The target was a DUF465 domain-containing protein from an Alphaproteobacteria bacterium, possibly a single domain of it: MNAEREHKHLAQTDRHIAELKKDIARQWQIIEELSMGGQPLHEAISMLRLLKDHLRIMERHRQSILDELRSDRA

The starting design was an 89-residue minibinder: DDDDDEEEEIIFELIAALSIAARMLARVDPSLRILYKKILRKIRRIIEKINDNEEDDDDLADIIEELMYLLTQFRRLLMDKLRSRSRRR

Backbone model:
Amino acid sequence: MNAEREHKHLAQTDRHIAELKKDIARQWQIIEELSMGGQPLHEAISMLRLLKDHLRIMERHRQSILDELRSDRA
Amino acid sequence: DDDDDEEEEIIFELIAALSIAARMLARVDPSLRILYKKILRKIRRIIEKINDNEEDDDDLADIIEELMYLLTQFRRLLMDKLRSRSRRR
């Protein structure tokens, strides 16, 4: 029962990570378009840093869930 | 013991990221100030729940999911606003 709950959390976290990685790629496209248009970049770069911080946090959370699942297998 | 501390740490890091995202959104589009204030109220409520020490591991995981969902909504809005600026140059 605890293992099924942790698999649910893992699946949720993996979906968020996949979406975050797509958003990071899109954010690089936005930065490139703004740069080519000679527009200010600092907000778009700040958004990219926010997305990368969010991804790092979610990867930590994913590892925490995996550690719980490994503990259950023993 | 240590697992609860790590989940709480993740939650506070998400709250910090969400606060930055909400502030950026309110600056980029002031019409979203109401959403910004709603998010701040949700953050306060989450902090109060954690400080009361009444949350178990399932509650912490649900809080993480709620924060991730809020960040997803905010980043979509911010990215739409930034993309609109690049197209209209």

The site lay along the target's helices, where nonpolar residues (L20, I30, M47, L50, L51, I57, M58) mixed with histidines (H9, H16, H54, H61) and charged side chains (R5, D23, R26, R60). Binder helix 1 followed the target from S46 to E68, while helix 3 reached from R5 to L34 and across to M47, H54 and H61.

All structures were predicted, and every verdict on binding was computed from them rather than measured. Each mutant was built on, and compared with, the best design so far, called the template. All substitutions were in the binder.

## Mutant 1: Y69D

Variant Y69D gave a predicted affinity gain. On helix 3, the tyrosine had only grazed target H16, whereas the aspartate hydrogen-bonded to it. A small acceptor plausibly suited the histidine better, though this bond did not persist in all later models. The mutant became the template.

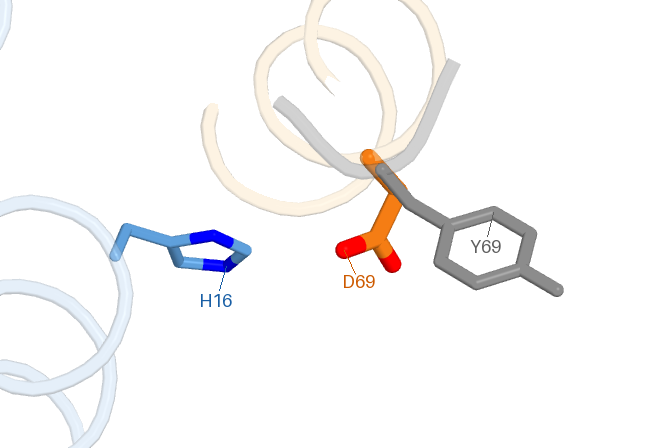
Y69D beside target H16, with the old side chain in gray, the new one in orange and the target in blue. Here and below, any dashes link polar atoms that lie close in one sampled model; the discussion ignores those that don't recur across predictions.

## Mutant 2: A17V+R83Q

Swapping in A17V+R83Q produced a stronger predicted binder. On helix 1, valine rested against target L50, which alanine had hardly reached. On helix 3, R83 had formed a salt bridge with target E33 but sat near the like charge of R26. Glutamine hydrogen-bonded to target R26 and stayed against I30, and binder D80 gained a salt bridge to R26. Fuller packing, relieved repulsion or both could have helped. Both substitutions were carried forward.

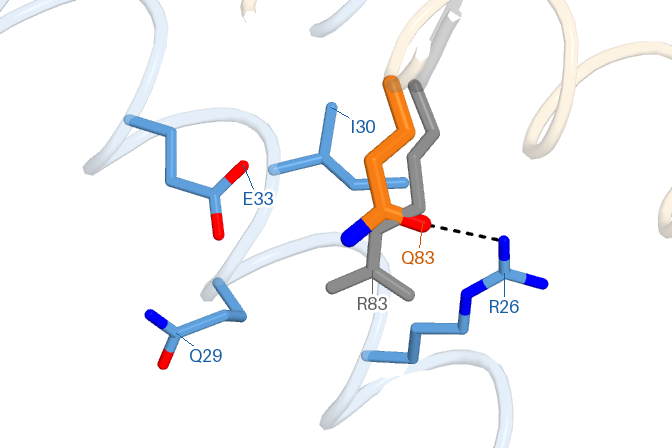
R83Q with target R26, Q29, I30 and E33.

## Mutant 3: L82F

Predicted binding by the L82F variant trailed that of the template. The ring, late in helix 3, kept leucine's contacts with target A44 and M47 and added E43. Elsewhere, however, binder R76 lost its salt bridge to target D23, and binder I10 and E65 lost packing. The extra bulk may have disturbed the wider fit, and L82 stayed.

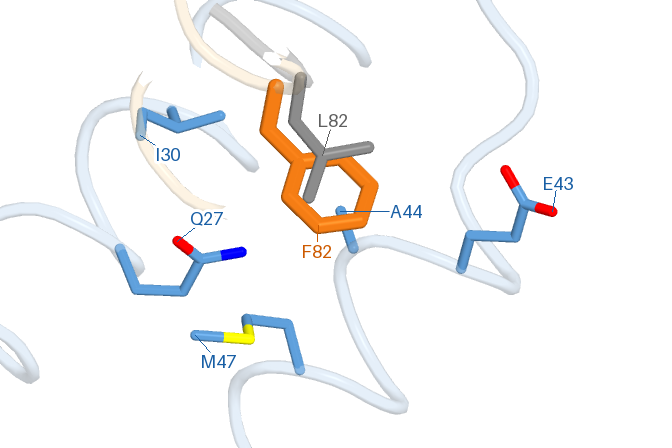
L82F with target Q27, I30, E43, A44 and M47.

## Mutant 4: I20W+M24Y+R85Q

Variant I20W+M24Y+R85Q showed a predicted affinity loss. On helix 1, W20 retained target L50 and added S46, but Y24 lay against target E43 instead of S46 and M47. On helix 3, Q85 gave up arginine's salt bridge to that same E43. Either the bulky aromatics or the missing charge pair could have been responsible. None was kept.

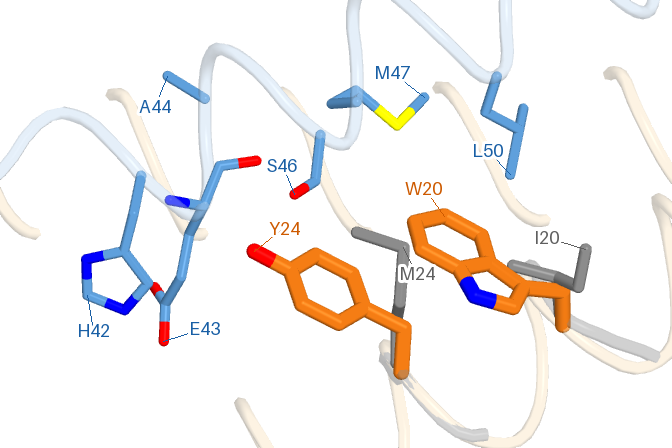
M24Y and I20W with target H42, E43, A44, S46, M47 and L50.

## Mutant 5: E13Y+L71N+M79T

With E13Y+L71N+M79T swapped in, the binder ended up weaker in the prediction. Y13 spread over target L50, D53, H54 and I57 but lost the salt bridge to R60. On helix 3, N71 no longer held target H54, and T79 only skimmed the surface where methionine had lain across target D23, R26, Q27, I30 and M47. The binder also shifted position, perhaps because helix 3 had lost nonpolar anchors. The template was unchanged.

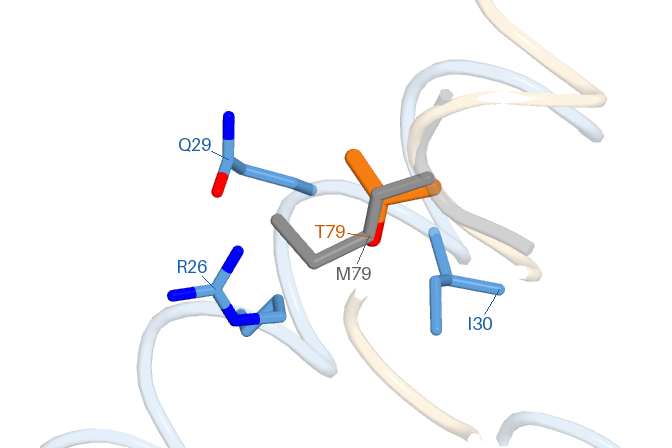
M79T with target R26, Q29 and I30, the old binder superimposed on the new pose.

## Mutant 6: Y36E

Computed binding by the Y36E variant surpassed that of the template. Neither side chain at this helix 2 position made a lasting contact with the target, so the contacts did not explain the gain. An effect on the binder's own helix or overall charge was possible. E36 joined the template.

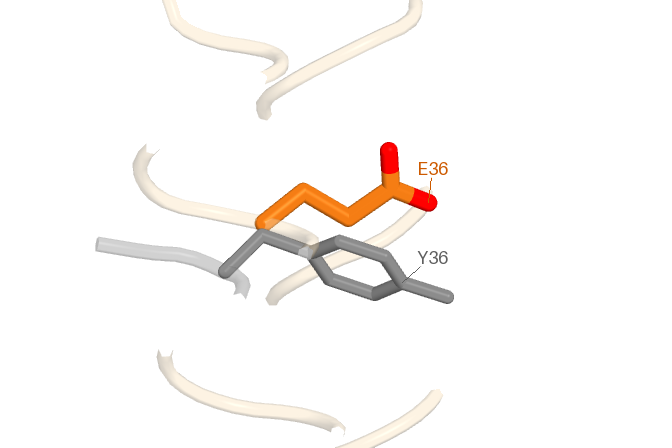
Y36E, with no target residue near enough to be drawn.

## Mutant 7: L14V

Variant L14V suffered a large predicted affinity loss. Leucine on helix 1 had pressed against target I57, which the shorter valine scarcely reached. Binder I10 also came away from I57, and binder E13 lost a salt bridge to target R56. This patch apparently needed leucine's reach, and valine's lower helix propensity may have added to the cost. L14 was retained.

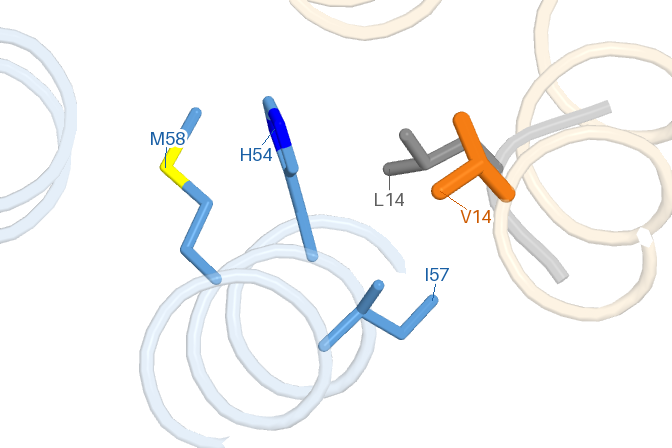
L14V with target H54, I57 and M58.

## Mutant 8: L18I+M68Q+L78A

Introducing L18I+M68Q+L78A left a weaker predicted binder. Position 18 had no stable target contact in either form. On helix 3, Q68 preserved methionine's contacts with target H16 and M58 and added a hydrogen bond to H54, while A78 largely withdrew from target M47. Lost packing or the cost of burying an amide may have outweighed the new bond. The set was dropped.

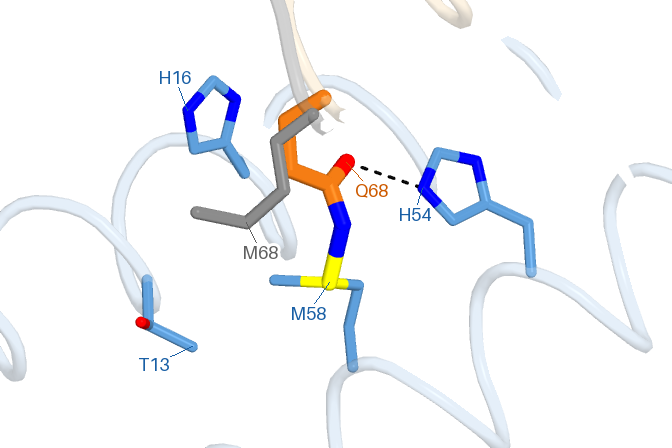
M68Q with target T13, H16, H54 and M58.

## Mutant 9: D3S+A21T+S86A

Modelled binding by the D3S+A21T+S86A variant exceeded that of the template. At the start of helix 1, S3 removed a negative charge near target E68. T21, like alanine, only brushed target L50. At the end of helix 3, A86 lay against target E33 as well as L34, and elsewhere binder V17 picked up target H54. Less repulsion and closer packing were plausible causes, but their shares could not be separated. All three substitutions entered the template.

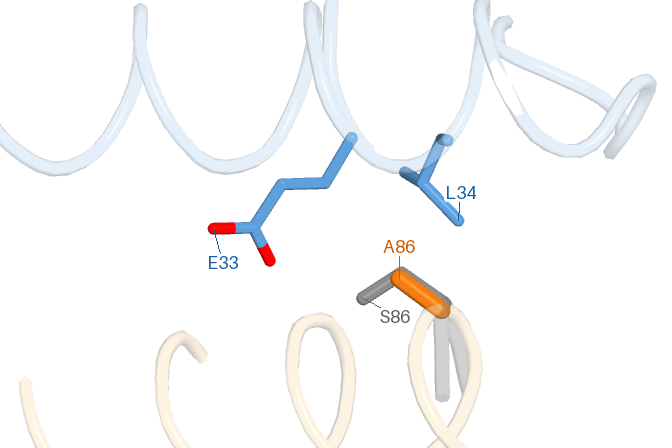
S86A with target E33 and L34.

## Mutant 10: E7L+E13D+R75K

Variant E7L+E13D+R75K registered a loss in predicted affinity. L7 on helix 1 made only glancing contact with target H61. D13 kept target I57 and the R60 salt bridge, and K75 on helix 3 kept target L20, L51 and the D23 salt bridge while adding M47. These local contacts did not explain the loss, although binder V17 and R76 lost packing on target H54 and D23, respectively. The template stood.

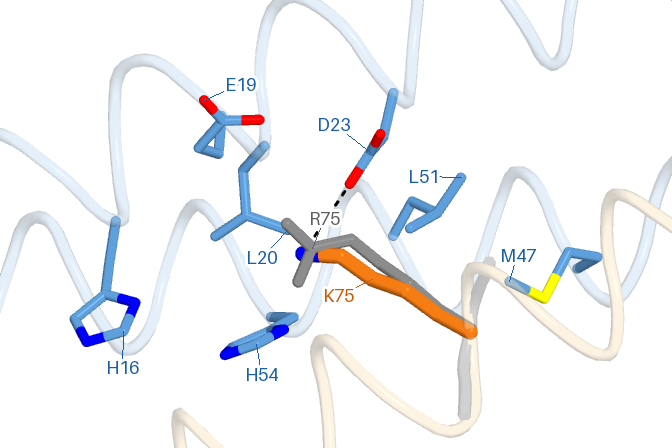
R75K with target H16, E19, L20, D23, M47, L51 and H54.

## Mutant 11: E13D+I64E+R87E

Swapping in E13D+I64E+R87E made the binder weaker by prediction. This time D13 lacked the salt bridge to target R60. On helix 3, E64 hydrogen-bonded to target H9 and H61, where isoleucine had simply leaned on H61. R87E broke a salt bridge to target E33, and binder L14, A61 and E65 lost packing. The new hydrogen bonds apparently did not compensate, and nothing was carried forward.

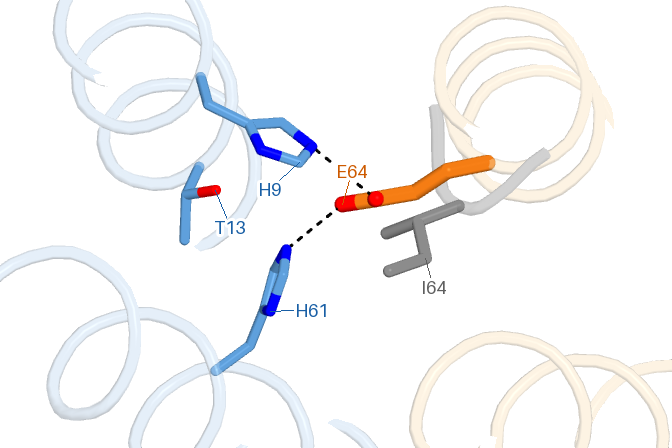
I64E with target H9, T13 and H61.

## Mutant 12: S3N

Predicted binding by the S3N variant resembled that of the template. Asparagine touched and hydrogen-bonded to target E68, which serine had barely met. Such a bond at a helix end may have been worth little in competition with water. S3 remained.

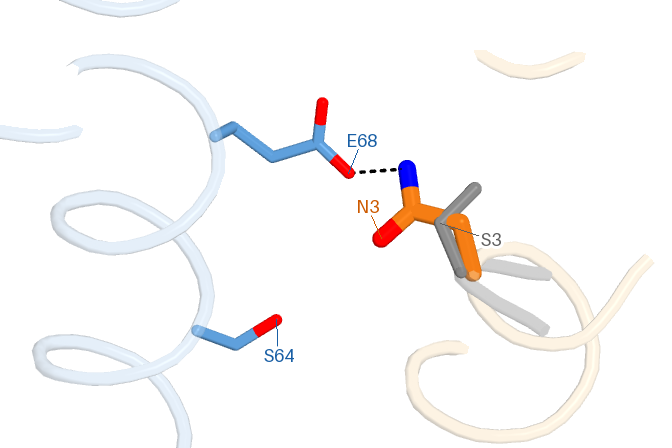
S3N with target S64 and E68.

## Mutant 13: E13V

Variant E13V came out at parity in predicted affinity. Valine maintained the contact with target I57 but gave up the salt bridge to R60. That bridge therefore seemed dispensable, which suggested that its loss alone did not account for mutants 5 and 11. The template kept E13.

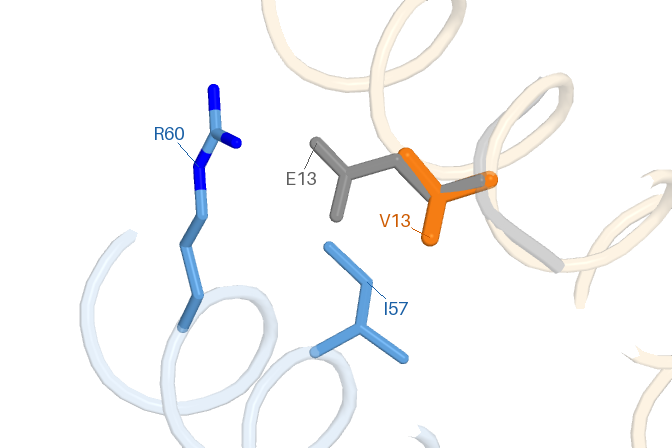
E13V with target I57 and R60.

## Mutant 14: R75A

With R75A in place, the binder was predicted to be weaker. Arginine had lain along target L20, D23 and L51 and formed a salt bridge with D23, whereas alanine made only faint contact with M47 and L51. This spot seemed to suit a long aliphatic stem with a positive tip. R75 was retained.

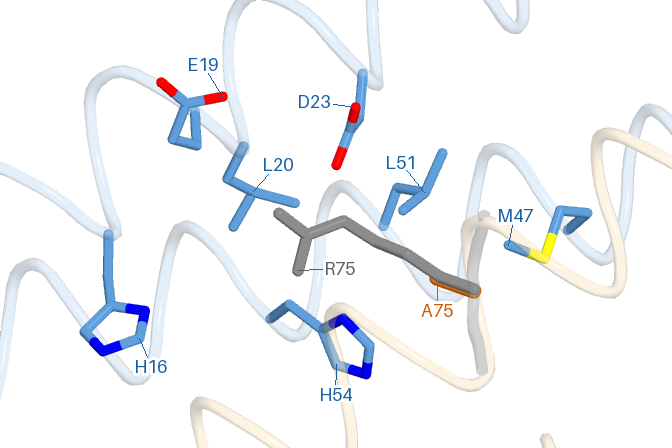
R75A with target H16, E19, L20, D23, M47, L51 and H54.

## Mutant 15: I10V

Computed binding by the I10V variant was close to that of the template. The smaller helix 1 residue held target H61 but let go of I57, and binder E6 gained a hydrogen bond to H61. Several mutants predicted to be weaker had also lost the contact between binder I10 and target I57, so that loss was probably not their main problem. I10 stayed.

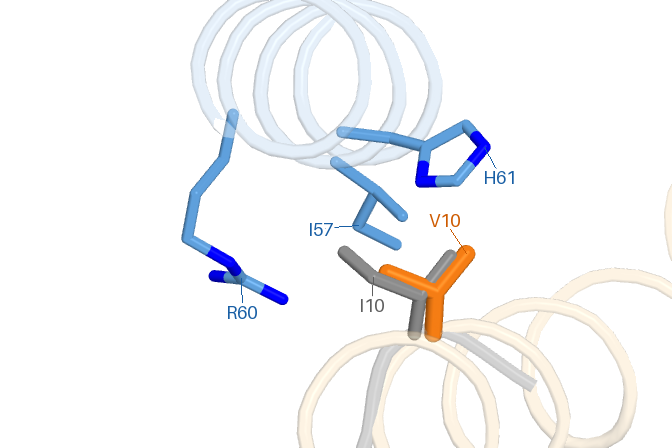
I10V with target I57, R60 and H61.

## Mutant 16: R76Y

Variant R76Y brought a large loss in predicted affinity. The helix 3 arginine had formed salt bridges with target E19 and D23, while tyrosine merely rested on D23. Binder R75 picked up a bridge to E19, but binder V17 lost its hold on target L50 and H54. The acidic patch appeared to need a positive partner at position 76, and arginine was kept.

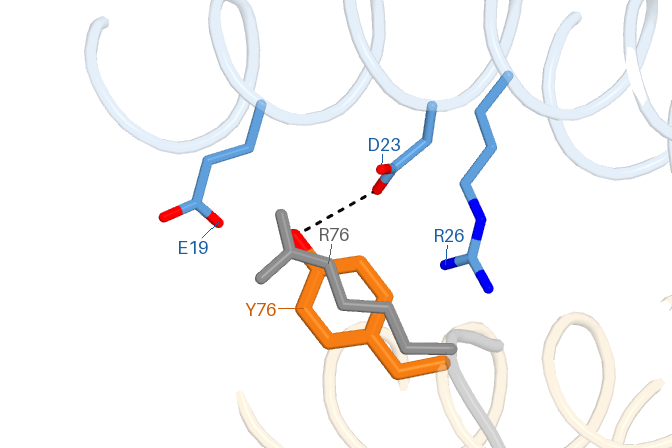
R76Y with target E19, D23 and R26.

## Mutant 17: V17I+R27K

Swapping in V17I+R27K left predicted binding much like the template's. On helix 1, I17 added target I57 to its L50 and H54 contacts, and K27 stayed as marginal to target E43 as arginine had been. Valine may already have supplied the useful packing. Neither substitution was adopted.

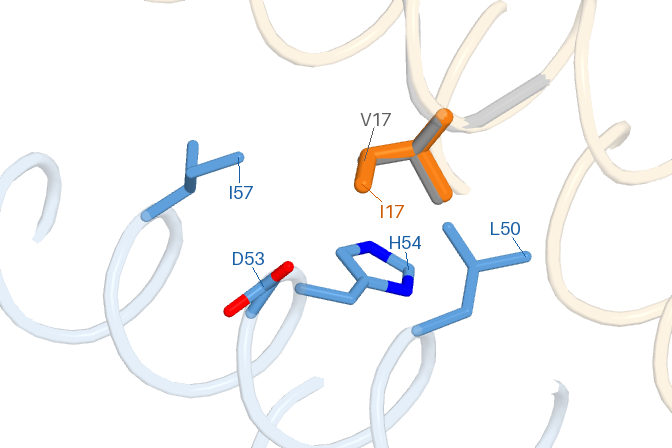
V17I with target L50, D53, H54 and I57.

## The final design

Mutant 9 was the best overall, with predicted binding far better than that of the starting design. It carried D3S+A17V+A21T+Y36E+Y69D+R83Q+S86A: DDSDDEEEEIIFELIAVLSITARMLARVDPSLRILEKKILRKIRRIIEKINDNEEDDDDLADIIEELMDLLTQFRRLLMDKLQSRARRR

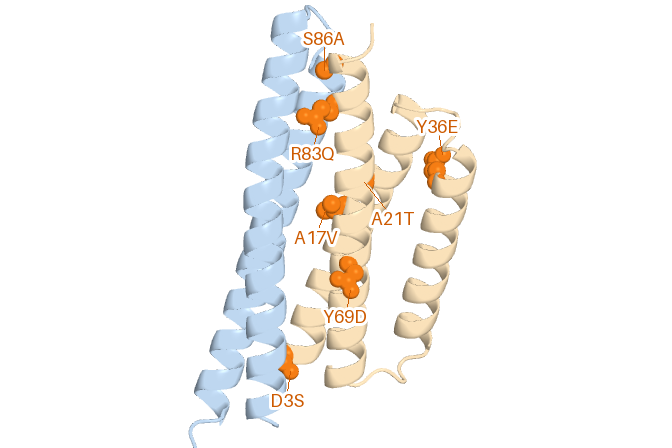
The final complex, with the target in pale blue, the binder in pale orange and side chains that differ from the start as orange spheres.

## What the target wanted

The predictions favored long positive side chains on binder helix 3, with R76 facing target E19 and D23, and R75 pairing with D23 while covering L20 and L51. On helix 1 they favored leucine's reach at position 14, against target I57. Single substitutions supported each of these, most strongly at positions 14 and 76.

Evidence from combined substitutions was less certain. It favored valine or isoleucine at binder position 17 against target L50, and an aliphatic face of binder I20, M24, I64, M68, L71, L78 and M79. Toward the ends, it favored neutral residues at binder positions 3 and 83, near target E68 and R26, and arginines at 85 and 87, opposite target E43 and E33. Separately, acidic replacements for binder Y36 and Y69 each helped alone, the former without steady target contact.

The predictions argued against shortening binder L14, removing the charge at 75 or 76, and placing phenylalanine at 82, and more tentatively against aromatics at 20 and 24 or polar residues within the aliphatic face. Binder positions 3, 10 and 13 tolerated some change, and an added contact or hydrogen bond did not by itself bring stronger predicted binding.